# A minibinder and its interface with a bacterial UBP-type domain

The starting design was an 83-residue minibinder that laid its third strand along the last strand of its target, a bacterial UBP-type domain-containing protein.

Target sequence: MSQSLCEHLLDVDNVVTSKTHVCEECVKTNGEWVHLRVCQTCGATLCCDDSPSQHMTKHFHATGHPVIASAEPGERWLWCNKDEIMAQY

Starting binder: QNLFRMARFNIPPDVSEAEIQRMAAELRRQGFSERAVRMFMDFVREMRGYRMVVQVVENPDGSVLIIIKAGEAGLRYIRRKFQ

The two are predicted to dock like this:
Amino acid sequence: MSQSLCEHLLDVDNVVTSKTHVCEECVKTNGEWVHLRVCQTCGATLCCDDSPSQHMTKHFHATGHPVIASAEPGERWLWCNKDEIMAQY
Amino acid sequence: QNLFRMARFNIPPDVSEAEIQRMAAELRRQGFSERAVRMFMDFVREMRGYRMVVQVVENPDGSVLIIIKAGEAGLRYIRRKFQ
């Protein structure tokens, strides 16, 4: 088997989708977001880096969970924060 | 693990359609589904102009990943397009 470009992306069997459809941290402070992402390790739905609070990036720094998916309609992609590499699915 | 097929390609920024077709033929020879081949070809055509390494992964359940490693300019393009 060839060496993978990113083992974290390969570990995603079934892409986890958003259950809440909100940034779960922004709602605690009545904050706003631009786009949503879903952590593929724990399922948290959190705001993207274009959002004022950048909660998904903060989540990565706090947990080390490496892979996120877009939660936006029609977007089928993953991003690995550890390896800085993407996948379409 | 549960991975079925993987193939990796180094894609030059000036990749030709003939080169894309040869890579598609190689994917078919290795047993990748037509869905995987189409996803690969569409992605490479979209990303013309950027040097990258592309890995096609097809799982036993038929799901496909197109994993992309690109330079700074390519990553910036991907982030704008897919953000």

Binder Ile66 and Ile68 paired backbone to backbone with target Gln88 and Met86. The binder's sheet covered target Leu5, Leu9 and Leu10, its second helix met target Gln88 and Tyr89, and its third helix lay against target Trp77, Trp79 and Met86.

Structures and effects on binding were all computed, not measured, with each outcome reflecting a prediction model's assessment of the interface. Every mutation was made in the baseline, the best binder up to that point.

## The sheet around target Leu5

Gln55Tyr replaced a second-strand glutamine that rested on target Ser4 and Leu5 and hydrogen-bonded to the backbone of Gln3 and Leu5. The mutant ranked far worse. Tyrosine kept only the Leu5 contact, while binder Arg8 lost target Gln3 and Leu5, and binder Phe43 lost target Gln88. The ring was probably too bulky to sit beside the target's N-terminal loop.

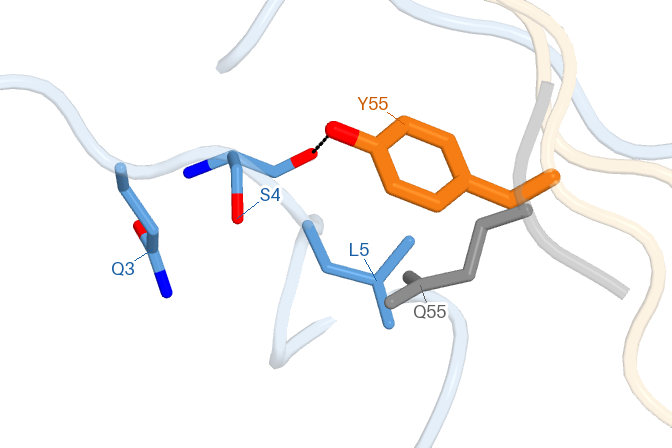
Gln55Tyr, with the old side chain in gray, the new one in orange, and target Gln3, Ser4 and Leu5 in blue. Dashes in these pictures mark polar contacts in a single prediction; the description keeps to bonds found in a majority of the models.

Lys69Val shortened a third-strand residue that lay against target Ile85. The modelled interface deteriorated. Valine touched both Ile85 and Leu5, but binder Phe43 and Leu65 parted from target Gln88 and Tyr89, respectively. The branched side chain may have shifted the binder at the expense of the other end of the strand pair.

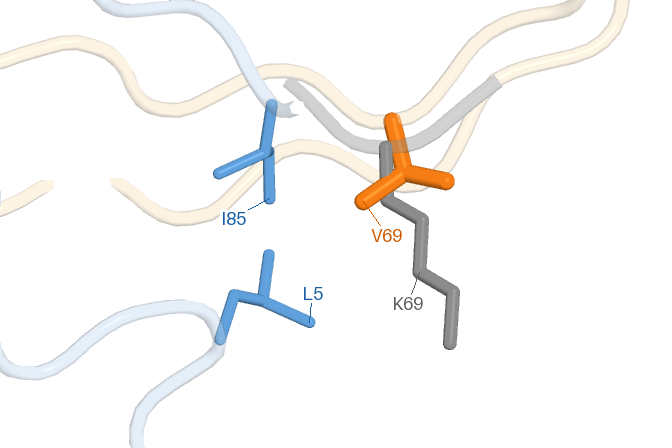
Lys69Val beside target Leu5 and Ile85.

Ile67Glu put an acid on the third strand, where isoleucine had nestled among target Leu5, Leu9 and Ile85. It was predicted to weaken binding greatly. Glutamate still touched Leu5 and hydrogen-bonded to its backbone and to target Ser4, but the Leu9 and Ile85 contacts vanished, as did the bond from binder Gln55 to Leu5. The new bonds probably could not repay the cost of burying a charge.

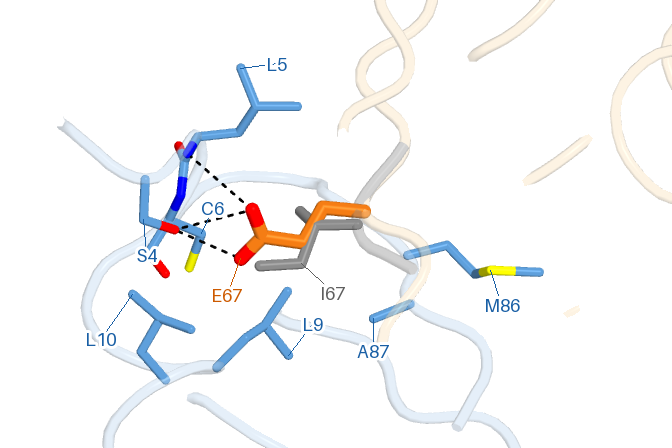
Ile67Glu among target residues including Ser4, Leu5, Leu9 and Ala87.

## The second helix at target Gln88

Phe43Gln exchanged an aromatic ring lying on target Gln88 for a smaller, polar side chain. This mutant ranked better and became the baseline. Gln43 only grazed Gln88, but contacts appeared between binder Lys69 and target Leu5 and between binder Ile78 and target Trp79. Binder Gln83 traded a backbone hydrogen bond to target His35 for one to Asp49. Removing the ring may have let the binder settle more comfortably.

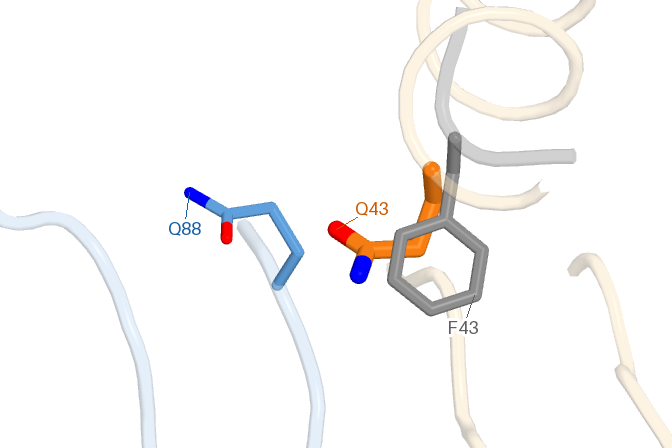
Phe43Gln next to target Gln88.

## The sheet and the target's N-terminal segment

Arg8His altered a first-strand residue that, in this baseline, simply leaned on target Leu5. The ranking was essentially unchanged, and arginine stayed. Histidine kept that contact and hydrogen-bonded to the backbone of target Gln3. A bond to a potentially mobile chain end may be worth little.

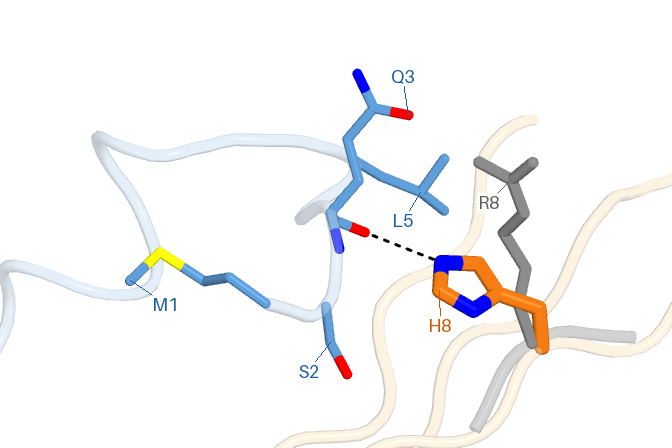
Arg8His with target Met1, Ser2, Gln3 and Leu5.

Lys69Trp placed a large ring system where lysine now touched target Leu5 and Ile85. The modelled interface deteriorated sharply. The binder could not be placed reliably, so no new contacts could be assigned. Together with the valine mutant, this suggested that the site suited a slender, flexible side chain, or perhaps a positive charge.

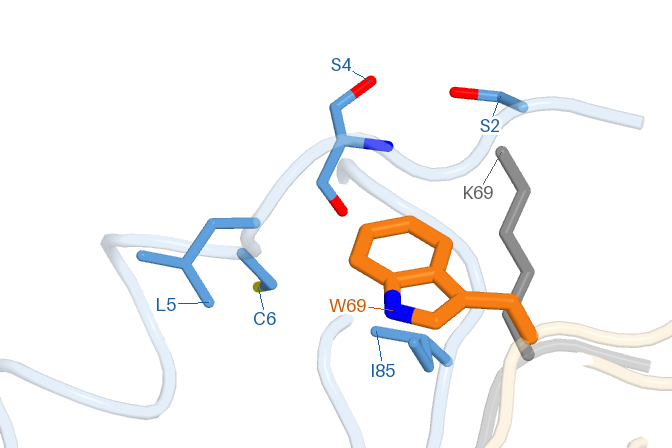
Lys69Trp with target residues including Leu5 and Ile85.

Asn59Arg lengthened a second-strand residue that had no consistent contact with the target. The mutation was predicted to strengthen binding and joined Phe43Gln in the baseline. Arginine hydrogen-bonded to the backbone of target Leu10 and Val12, probably because it could reach carbonyl oxygens too distant for asparagine. Elsewhere, the backbone of binder Phe82 bonded to target Arg37, and binder Gln83 lost contact with target Trp79.

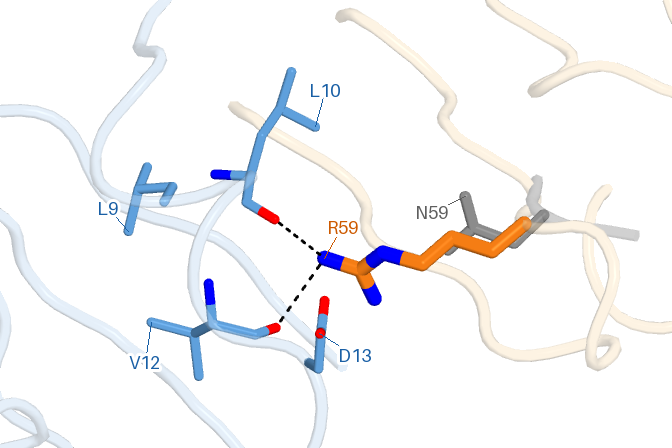
Asn59Arg beside target Leu9, Leu10, Val12 and Asp13.

Val53Thr introduced a hydroxyl into a second-strand residue touching target Leu5. The mutant ranked level with the baseline and was set aside. Threonine preserved the contact, presumably because its branched shape closely resembles that of valine.

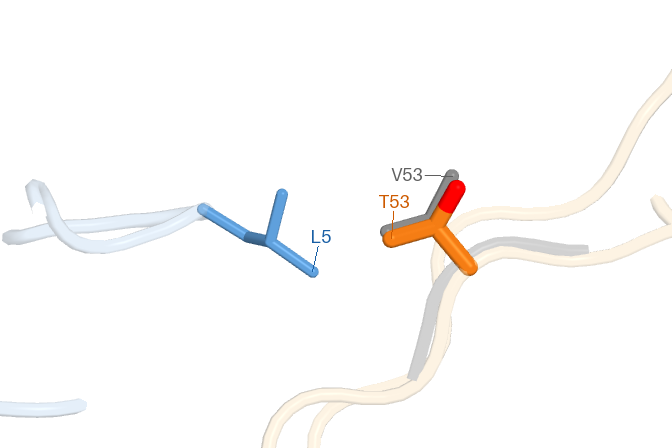
Val53Thr next to target Leu5.

## Around target Gln88 and Tyr89

Phe82Tyr added a hydroxyl to a third-helix residue that sat against target Trp77 and Met86 and bonded to target Arg37 through its backbone. Predicted binding hardly moved, so phenylalanine was retained. Tyrosine kept the ring contacts and hydrogen-bonded to target Gln88, while the Arg37 bond was absent. The aromatic packing common to both residues was probably what mattered.

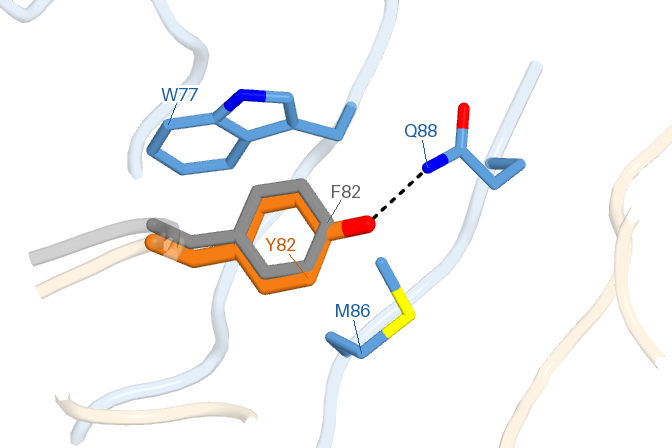
Phe82Tyr with target Trp77, Met86 and Gln88.

Met39Thr replaced a second-helix methionine that reached target Tyr89. It ranked worse. Threonine lost Tyr89 and only brushed target Gln88, although binder Gln43 now rested on that glutamine. A short, polar residue that branches close to the backbone may have suited both the helix and this surface poorly.

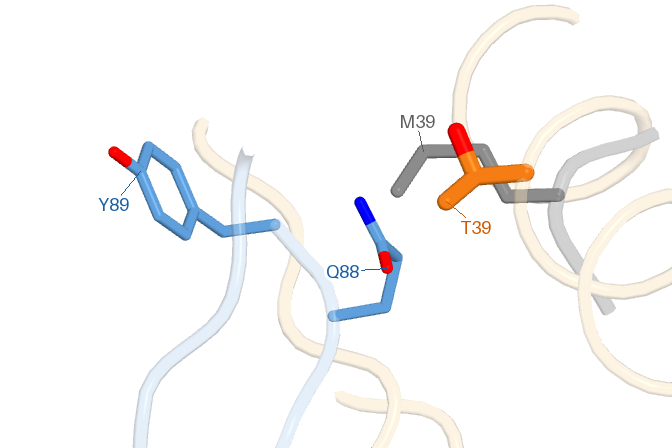
Met39Thr beside target Gln88 and Tyr89.

Ile66Trp enlarged a third-strand residue whose backbone paired with target Gln88. The modelled interface deteriorated. The pairing survived, the indole lay on Gln88, and binder Gln43 gained a hydrogen bond to the same residue. However, binder Leu65 lost target Tyr89, and binder Gln83 lost its backbone bond to target Asp49. Accommodating the ring seemed to cost more than its local contacts returned.

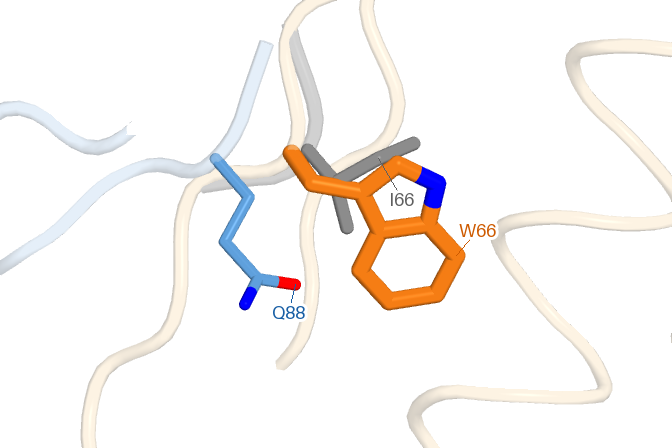
Ile66Trp next to target Gln88.

## The second and third strands

Val53Trp put a much larger side chain in place of the valine touching target Leu5. The ranking held steady, and the baseline kept valine. Tryptophan also lay on Leu5, while binder Phe82 lost its backbone bond to target Arg37. With both threonine and tryptophan tolerated, this position probably had open space beside it.

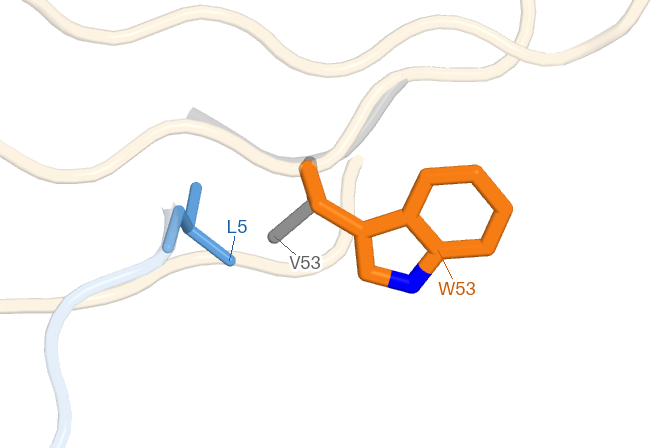
Val53Trp beside target Leu5.

Ile68Met changed a third-strand residue that met target Met86 through both backbone pairing and side-chain contact. No clear change in binding was predicted, and the mutation was not kept. Methionine filled both roles, suggesting that either hydrophobic shape would serve. Binder Gln83 gained a hydrogen bond to target Asn81, and binder Phe82 lost its bond to target Arg37.

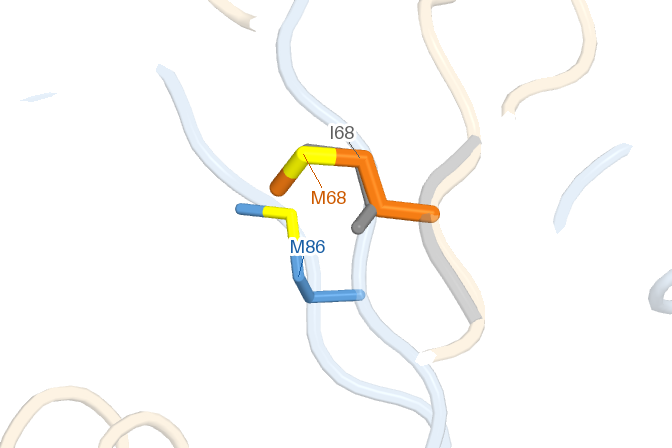
Ile68Met with target Met86.

Arg59Met removed the guanidinium group that bonded to the backbone of target Leu10 and Val12. The mutant ranked worse. Methionine made only glancing contact with Leu10. Since its side chain is long but cannot donate hydrogen bonds, and asparagine is a donor but short, the site appeared to need both properties together.

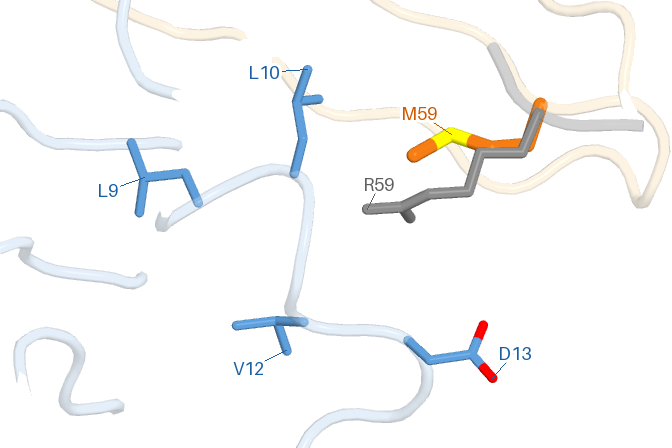
Arg59Met near target Leu9, Leu10, Val12 and Asp13.

## The helices against the target's strands

Ile78Met gave the third helix an unbranched side chain where isoleucine touched target Trp79 and Met86. The modelled interface improved, and the mutation was carried forward with Phe43Gln and Asn59Arg. Methionine kept the same partners. Binder Met39 and Gln43 settled onto target Gln88, and the backbone of binder Lys81 bonded to target Arg37. Meanwhile, binder Ile67 lost target Leu9 and Ile85, and binder Leu75 lost target Trp79. A flexible, helix-favoring residue may have eased the fit, but these mixed changes offered no single explanation.

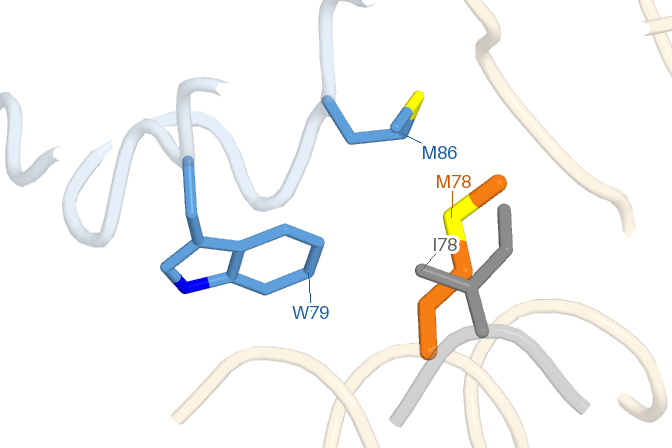
Ile78Met beside target Trp79 and Met86.

Met39Leu replaced the methionine that now lay on both target Gln88 and Tyr89. The mutant ranked about the same, leaving the baseline as it was. Leucine scarcely reached either residue, so lost contact alone could not explain the earlier threonine result. Hydrophobicity or helix preference, which leucine shares with methionine, may have counted for more.

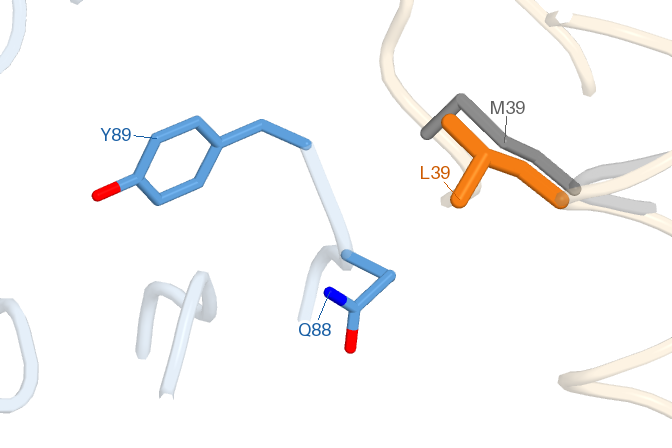
Met39Leu with target Gln88 and Tyr89.

## The target's N-terminal loop

Gln55Glu put a charge on the residue that touched target Ser4 and Leu5 and bonded to the backbone of Gln3 and Leu5. The modelled interface neither improved nor deteriorated appreciably, and glutamine stayed. Glutamate retained the packing and the Leu5 bond, and bonded to Ser4 in place of Gln3. Binder Met6 also met Ser4. The similar shape probably made the exchange easy.

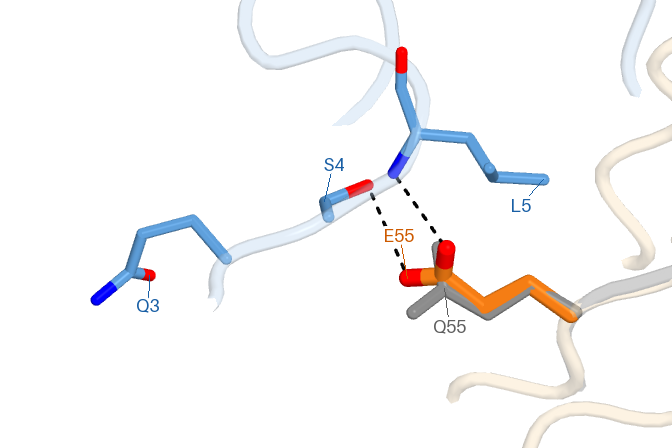
Gln55Glu beside target Gln3, Ser4 and Leu5.

Gln55Val swapped the same glutamine, with its hydrogen bonds to the target loop, for a small nonpolar residue. Predicted binding was much the same, and the mutation was not adopted. Valine touched only target Leu5, and binder Arg8 lost contact with that leucine. The bonds therefore looked dispensable in this baseline, pointing to bulk as the likelier problem with tyrosine.

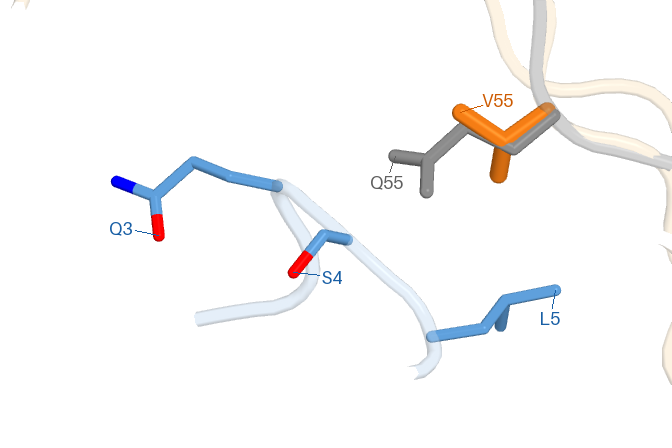
Gln55Val with target Gln3, Ser4 and Leu5.

## The third helix at target Glu84

Arg79Ala cut back an arginine that, in this baseline, formed a salt bridge with target Glu84. It was predicted to weaken binding. Alanine only skimmed target Trp79. Binder Ile67 regained target Ile85, while binder Gln43 lost target Gln88. The missing charge pair was the most likely cause.

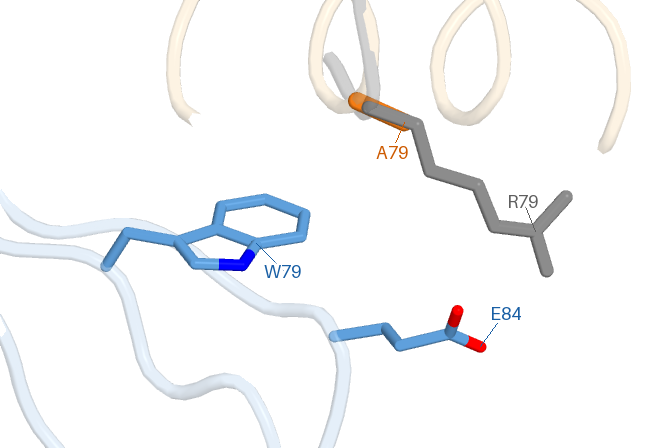
Arg79Ala near target Trp79 and Glu84.

## The whole interface

The best design was Phe43Gln+Asn59Arg+Ile78Met. It ranked far better than the start, and its interface was predicted with confidence.

Final binder: QNLFRMARFNIPPDVSEAEIQRMAAELRRQGFSERAVRMFMDQVREMRGYRMVVQVVERPDGSVLIIIKAGEAGLRYMRRKFQ

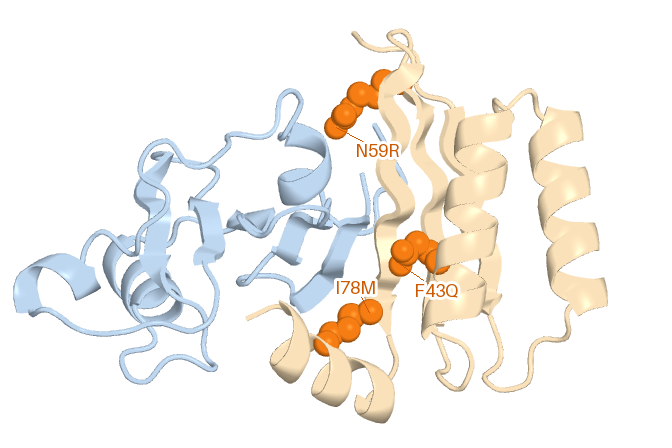
The final complex, with the target in pale blue, the binder in pale orange, and the side chains of Phe43Gln+Asn59Arg+Ile78Met as orange spheres.

The predictions favored a binder whose backbone at positions 66 and 68 paired with target Gln88 and Met86, flanked by hydrophobic contacts. On the sheet, binder Ile67 covered target Leu5. On the third helix, methionine at 78 and an aromatic ring at 82 covered target Trp77, Trp79 and Met86. Arginine was preferred at binder position 59, for the backbone of target Leu10 and Val12, and at 79, for target Glu84. The second helix did best with glutamine at 43 and methionine or leucine at 39.

Binder positions 8 and 53 tolerated the replacements tried, and 55 accepted glutamate or valine. The predictions argued against an acid at 67, large rings at 55, 66 or 69, valine in place of Lys69, and threonine at 39. An added local contact was often no advantage, particularly when contacts elsewhere were lost.